Scientist: The target is a DUF3658 domain-containing protein from Bradyrhizobium. Its sequence is: MNREQAEEIHEHLLDVVESLERAEGAISTLGEEARRMFASGLGAAGDAVYYELLFVLYKKFPDLRPPDKEPPHILSTLRWEEVSLPSSISEADIDRIIFSVLHSQWRKTAAIIGWALDRCGELGLVVSDEVLAARLGALAEADCIESQGDLRMWRHSEVRKKPSN

The starting design is a 70-residue minibinder with three helices: DDFDFGSTSAALIFYYFEDDLSDIEGMTKEEREEFIRERLKDANPPGVSESRIDSVLDFYRREQFNRVKR

What is the site like?

Colleague: It is mostly helical, with some loops. The binder's first helix lies near the target's Lys108, Gly114 and Trp115, and its third near Glu21, Gly46 and Tyr50. All the structures are models, and the binding effects are computed estimates that no experiment has tested.

Scientist: Each step changes the template, our best design so far. What does Phe65Leu do in the binder's third helix?

Colleague: It is expected to help. Phenylalanine lies against the target's Leu20, Glu21 and Gly46, while leucine keeps only Gly46. A smaller hydrophobic group may fit more comfortably, though the contacts alone don't explain the gain. Leu65 enters the template.

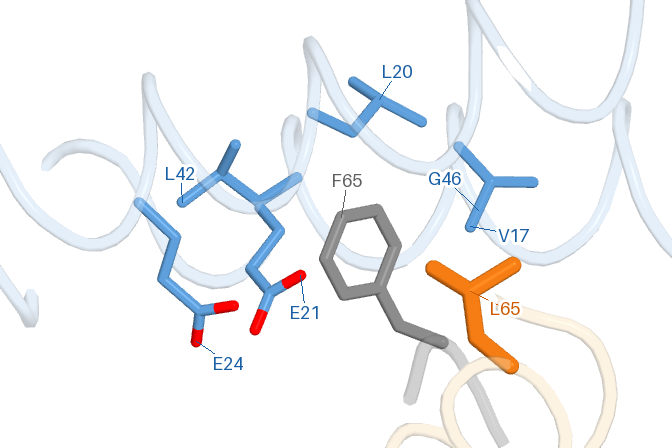
Phe65Leu near the target's Leu20, Glu21 and Gly46, with the old side chain gray, the new one orange and target residues blue. Only one of the repeated predictions is pictured each time, with dashes for its possible hydrogen bonds; only those that persist from model to model count as bonds in the text.

Scientist: And Leu65Asn at the same position?

Colleague: Predicted affinity is much lower, and the binder can't be placed reliably. Glycine has no side chain, so the target's Gly46 probably leaves a shallow surface that leucine covers better than a polar amide.

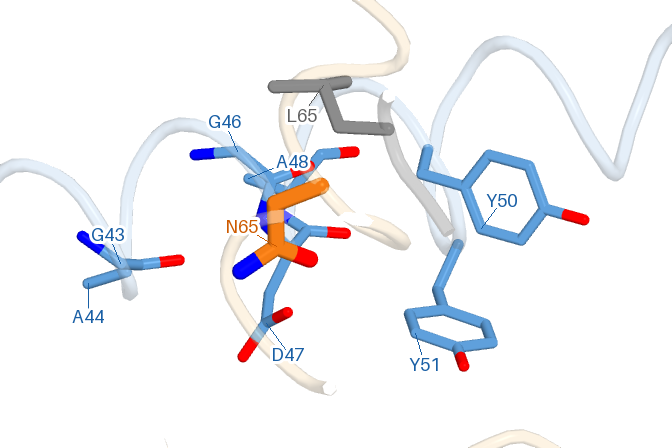
Leu65Asn laid onto the template's pose, near the target's Gly46, Asp47 and Tyr50.

Scientist: What about Pro45Gly, in the loop after the second helix?

Colleague: It is expected to hurt badly, with no dependable binding arrangement. Proline's ring rests against the target's Val101 and Trp115. Glycine removes that nonpolar surface and probably loosens the loop too.

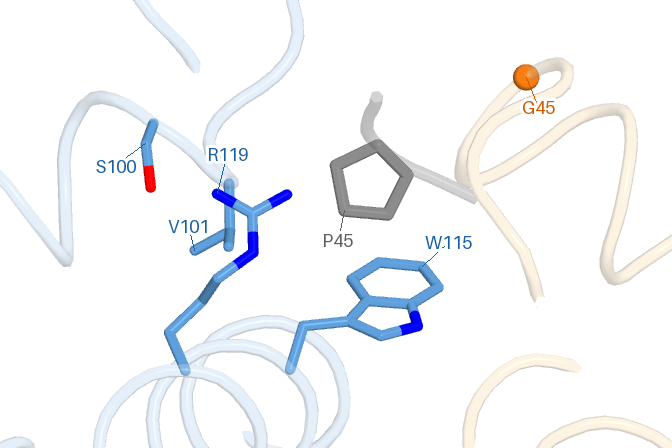
Pro45Gly laid onto the template's pose, near the target's Val101 and Trp115.

Scientist: How does Asp19Tyr fare in the first helix?

Colleague: Computed binding goes down sharply, and the complex becomes uncertain. Aspartate forms a salt bridge with the target's Lys108. A bulky, neutral tyrosine can't supply that charge pairing, which may explain the loss.

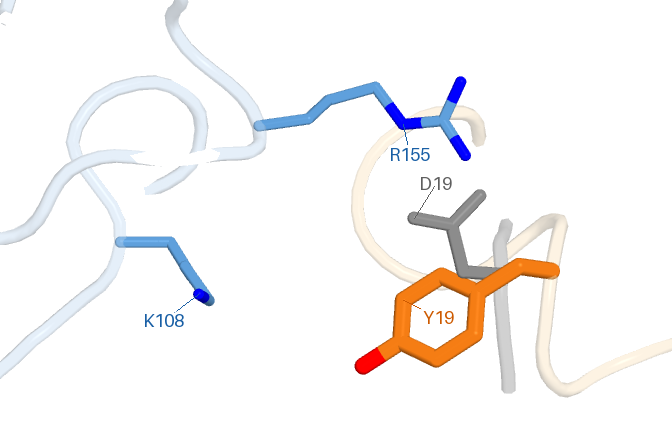
Asp19Tyr beside the target's Lys108 and Arg155.

Scientist: Next is Arg52Tyr, in the third helix.

Colleague: That replacement is predicted to be strongly deleterious. Arginine lies along the target's Asp118 and pairs with its negative charge. Tyrosine gives up the positive charge, presumably an important part of that contact, and no trustworthy placement emerges.

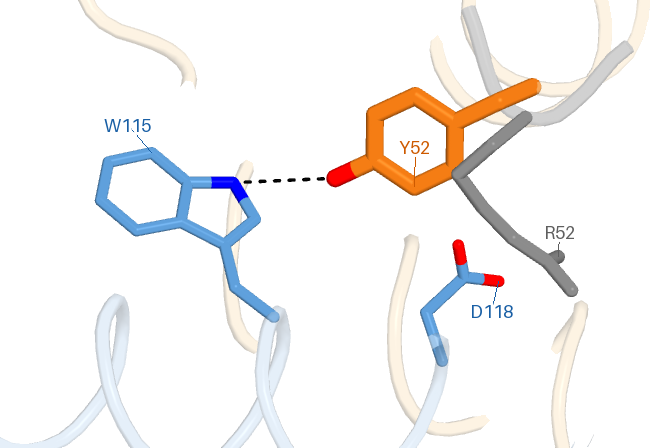
Arg52Tyr beside the target's Trp115 and Asp118.

Scientist: Back at position 65, what happens with Leu65Ser?

Colleague: This is expected to be a far weaker binder, with its position on the target unresolved. Serine is small and polar, so it would offer little cover for the target's Gly46. Together with asparagine, it suggests that this position needs a hydrophobic side chain.

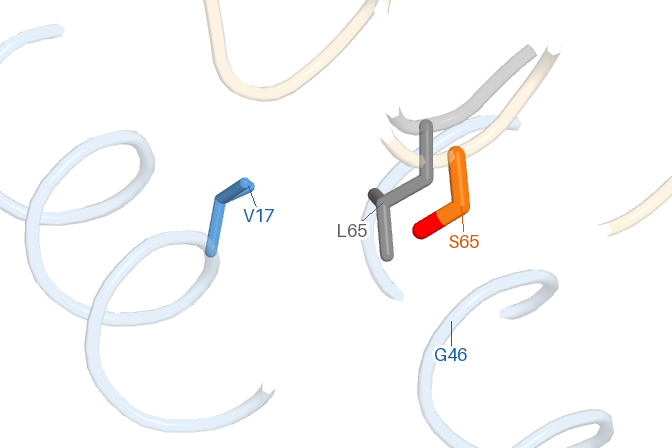
Leu65Ser laid onto the template's pose, near the target's Val17 and Gly46.

Scientist: What does Pro46Arg do in the loop?

Colleague: Computed binding goes down a long way. Proline's backbone hydrogen-bonds to the target's Arg119. The new arginine touches the target's Ser100, but loses that bond and brings a like charge near Arg119. The binder's Asn44 and Pro45 also lose their hold on the target's Trp115, so the whole loop seems disturbed.

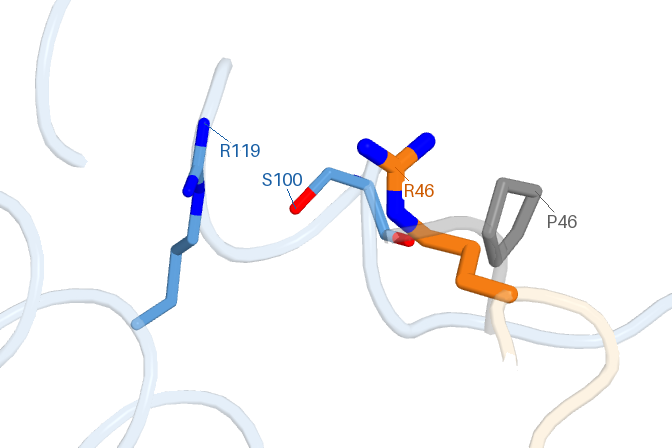
Pro46Arg near the target's Ser100 and Arg119.

Scientist: And Lys29Glu, in the second helix?

Colleague: Predicted affinity is far lower, and the model can't settle on a complex. Lysine touches the target's Tyr51 and forms a salt bridge with its Asp47. Reversing the charge probably turns that attraction into repulsion.

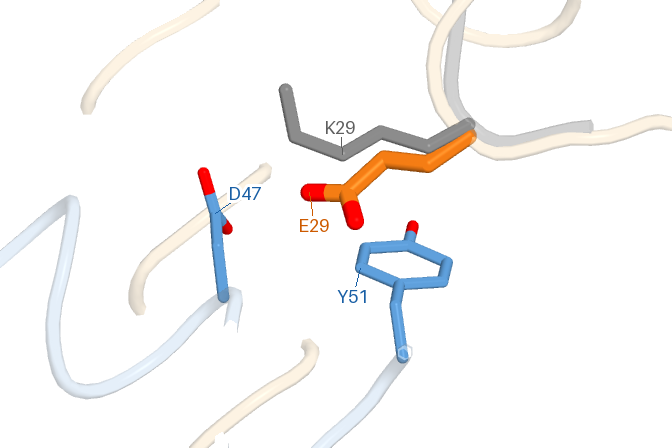
Lys29Glu laid onto the template's pose, near the target's Asp47 and Tyr51.

Scientist: How about Asn66Pro in the third helix?

Colleague: It is expected to hurt severely, leaving the binding geometry in doubt. Asparagine only grazes the target's Lys69, so there is little direct contact to lose. Proline lacks the backbone hydrogen that a helix uses, and may distort the segment carrying the binder's Leu65.

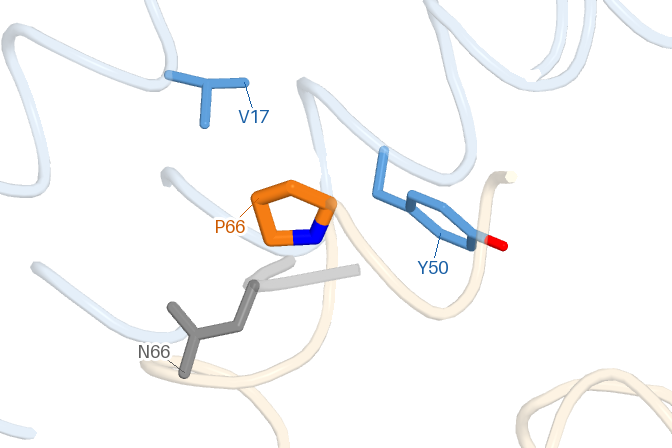
Asn66Pro laid onto the template's pose, with the target's Val17 and Tyr50.

Scientist: Returning to position 29, what about Lys29Ala?

Colleague: It is predicted to be deleterious, though less so than glutamate. Alanine hardly reaches the target's Asp47, and both the salt bridge and the contact with its Tyr51 disappear. That pattern fits the idea that removing an attraction costs less than reversing it.

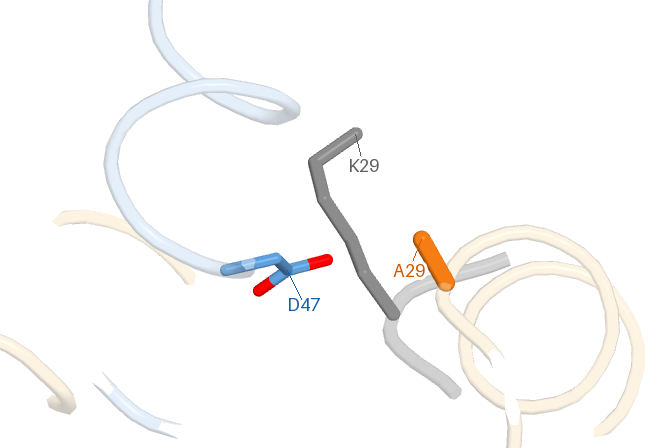
Lys29Ala beside the target's Asp47, with the old binder laid onto the new pose.

Scientist: What comes of Leu12Glu in the first helix?

Colleague: Computed binding goes down steeply, and no credible arrangement remains. Leucine nestles among the target's Ala110, Ile113, Gly114 and Trp154. Burying a carboxylate in that nonpolar patch would mean stripping away its water with little in return.

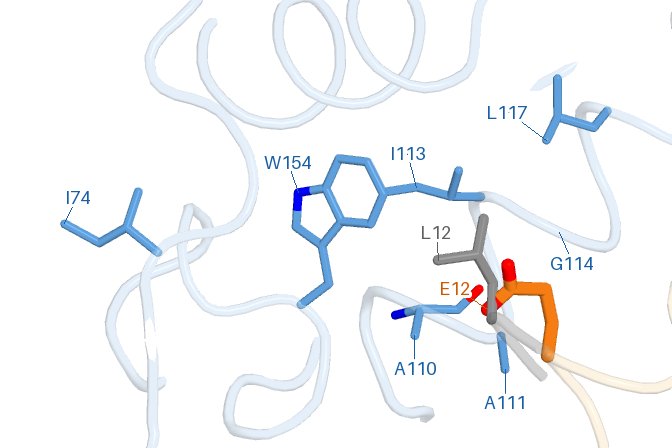
Leu12Glu amid the target's Ala110, Ile113, Gly114 and Trp154.

Scientist: And Thr8Arg, a turn earlier in that helix?

Colleague: Predicted affinity is higher. Threonine touches the target's Leu117, and arginine keeps that contact while reaching its Asp129 to form a salt bridge. The new pairing plausibly accounts for the gain, even though the binder's Ser9 trades its hydrogen bond with the target's Asp118 for simple contact. The template now carries Thr8Arg+Phe65Leu.

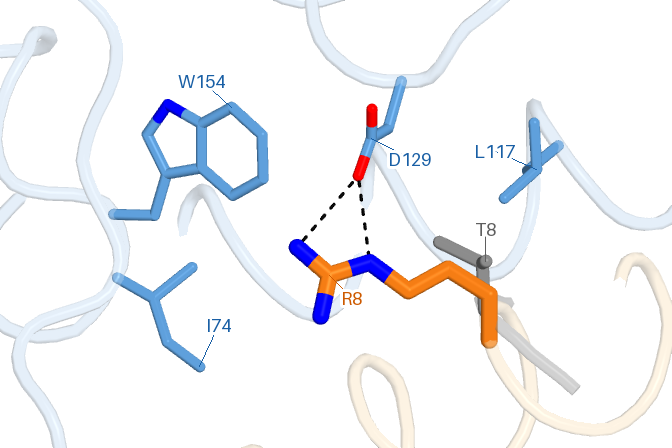
Thr8Arg near the target's Leu117 and Asp129.

Scientist: What does Gln64Lys do in the third helix?

Colleague: It is expected to hurt. Lysine keeps glutamine's contact with the target's Tyr50, touches its Tyr51 and adds a salt bridge to its Asp47. Elsewhere, however, the binder's Ser9 loses contact with the target's Asp118, and Pro46 loses its bond to the target's Arg119. The local gain may come at the expense of the overall fit.

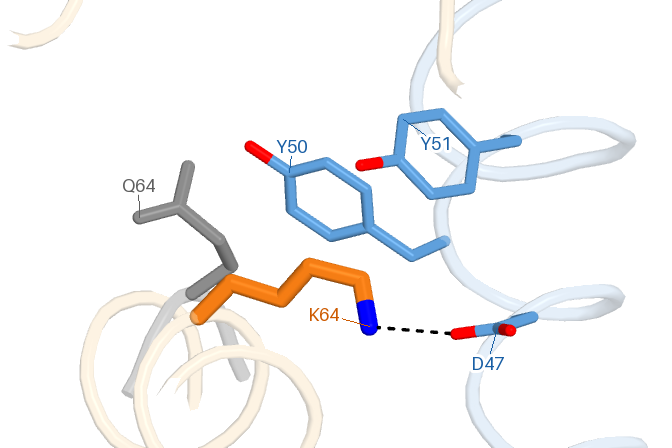
Gln64Lys beside the target's Asp47, Tyr50 and Tyr51.

Scientist: How does Tyr16Glu fare in the first helix?

Colleague: That is predicted to be beneficial. Tyrosine leans on the target's Arg107 and Trp115. Glutamate touches Arg107 and Ala111 and hydrogen-bonds to the backbone of Lys108, so an acid seems to suit this basic loop.

Other contacts shift too. The binder's Ser9 and Gln64 gain hydrogen bonds to the target's Asp118 and Tyr51, respectively, and its Arg32 pairs with Asp47. Its Arg8 leaves the target's Leu117, and its Glu18 loses a salt bridge to Lys108. Glu16 joins the template.

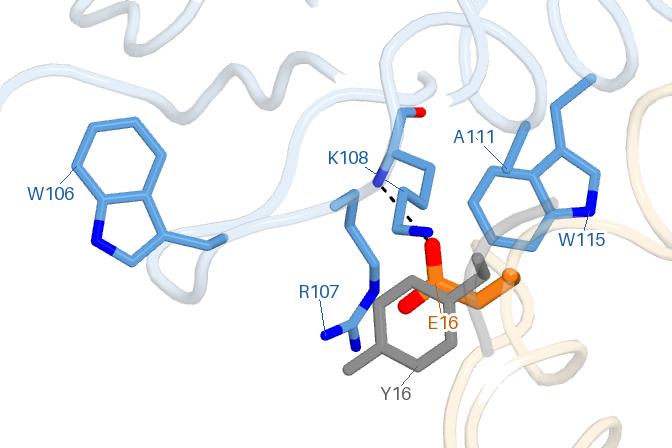
Tyr16Glu near the target's Arg107, Lys108, Ala111 and Trp115.

Scientist: Back in the loop, what about Pro46Phe?

Colleague: It is expected to be a weaker binder. Phenylalanine rests against the target's Arg119, but the backbone hydrogen bond is gone, as is the bond from the binder's Asn44 to the target's Trp115. Arginine here lost both as well, which suggests that proline holds the loop in a useful shape.

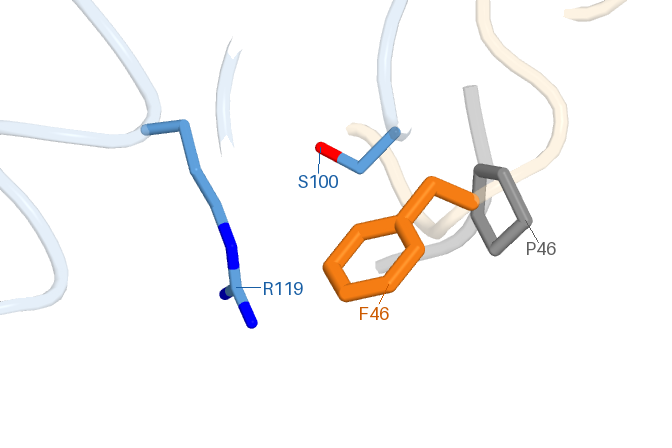
Pro46Phe near the target's Ser100 and Arg119.

Scientist: And Asp42Glu, in the second helix?

Colleague: It is predicted to be neutral. Either acid only brushes the target's Arg107, so the extra length probably matters little. The binder's Glu18 regains its salt bridge with the target's Lys108, without a clear benefit. The template keeps Asp42.

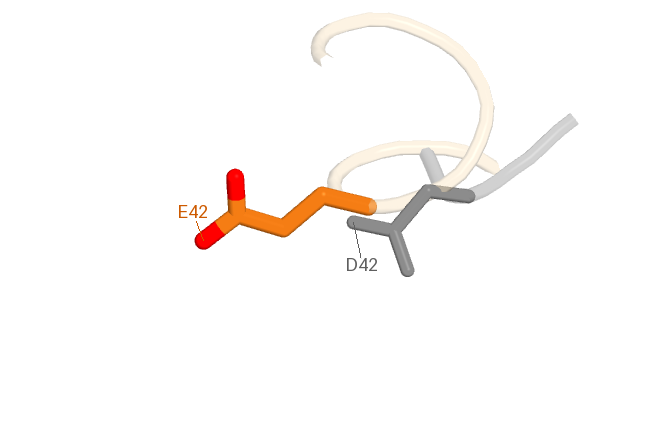
Asp42Glu, with no target residue close enough to be drawn.

Scientist: What happens with Arg52Lys?

Colleague: Computed binding goes down, though less than with tyrosine. Lysine still touches the target's Asp118 and forms the salt bridge, but the binder's Pro46 loses its bond to the target's Arg119. Charge seems to be only part of the requirement, and arginine's longer reach and flat tip may position the binder better.

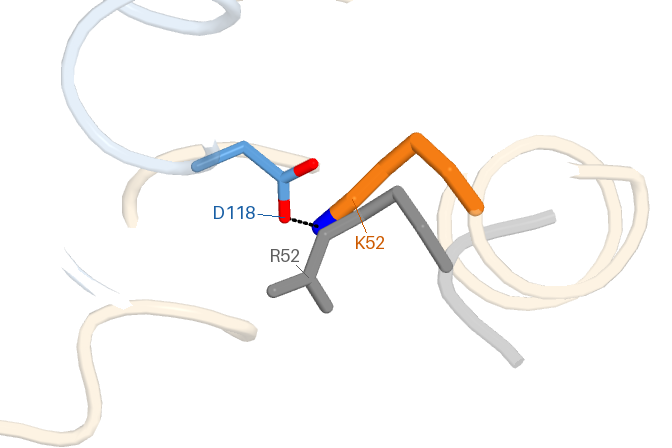
Arg52Lys beside the target's Asp118.

Scientist: How about Asn66Glu in the third helix?

Colleague: Predicted affinity is lower. Where asparagine scarcely meets the target's Lys69, glutamate gains a salt bridge and a backbone hydrogen bond with it. But it also sits near the target's acidic Glu21, and the binder's Arg67 comes close to the target's Arg65. Those repulsions may outweigh the new pairings, including one between the binder's Arg61 and the target's Asp47.

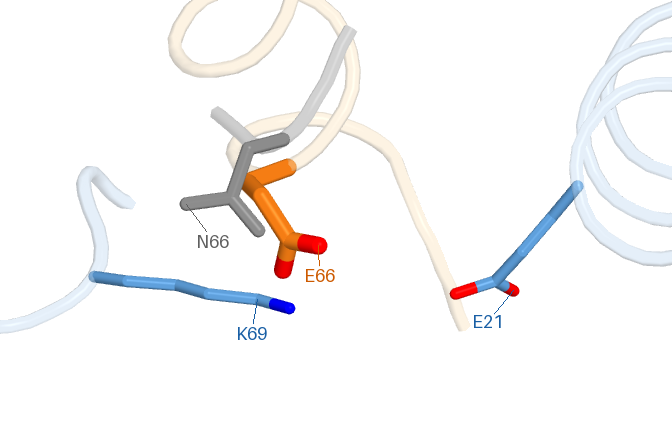
Asn66Glu near the target's Glu21 and Lys69.

Scientist: Which design comes out best overall?

Colleague: The one carrying Thr8Arg+Tyr16Glu+Phe65Leu. It is expected to be a much stronger binder than the starting design, and its interface is modelled with confidence. Its sequence is: DDFDFGSRSAALIFYEFEDDLSDIEGMTKEEREEFIRERLKDANPPGVSESRIDSVLDFYRREQLNRVKR

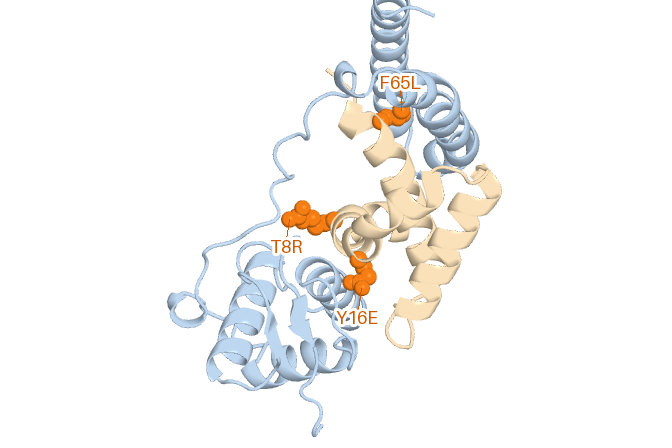
The final complex, with the target pale blue, the binder pale orange and the side chains that differ from the start as orange spheres.

Scientist: So what does this target want from a binder?

Colleague: The predictions favor nonpolar anchors supported by well-placed charges. The binder's Leu12 fills the patch around the target's Ile113 and Trp154, and Pro45 meets the target's Val101 and Trp115. Pro46 appears to keep the loop's backbone bonded to the target's Arg119. At position 65, over the target's Gly46, leucine is preferred to phenylalanine and strongly preferred to asparagine or serine.

For charge, they favor arginines at binder positions 8 and 52, facing the target's Asp129 and Asp118, and lysine at 29 near its Asp47. Acids at binder positions 16 and 19 suit the target's loop around Arg107 and Lys108, while position 42 accepts either acid.

They disfavor polar or charged groups at the nonpolar anchors, replacing either loop proline, putting proline at position 66, and bringing like charges together. An added salt bridge isn't enough in itself: lysine at 64 and glutamate at 66 each make one, yet both lower predicted affinity.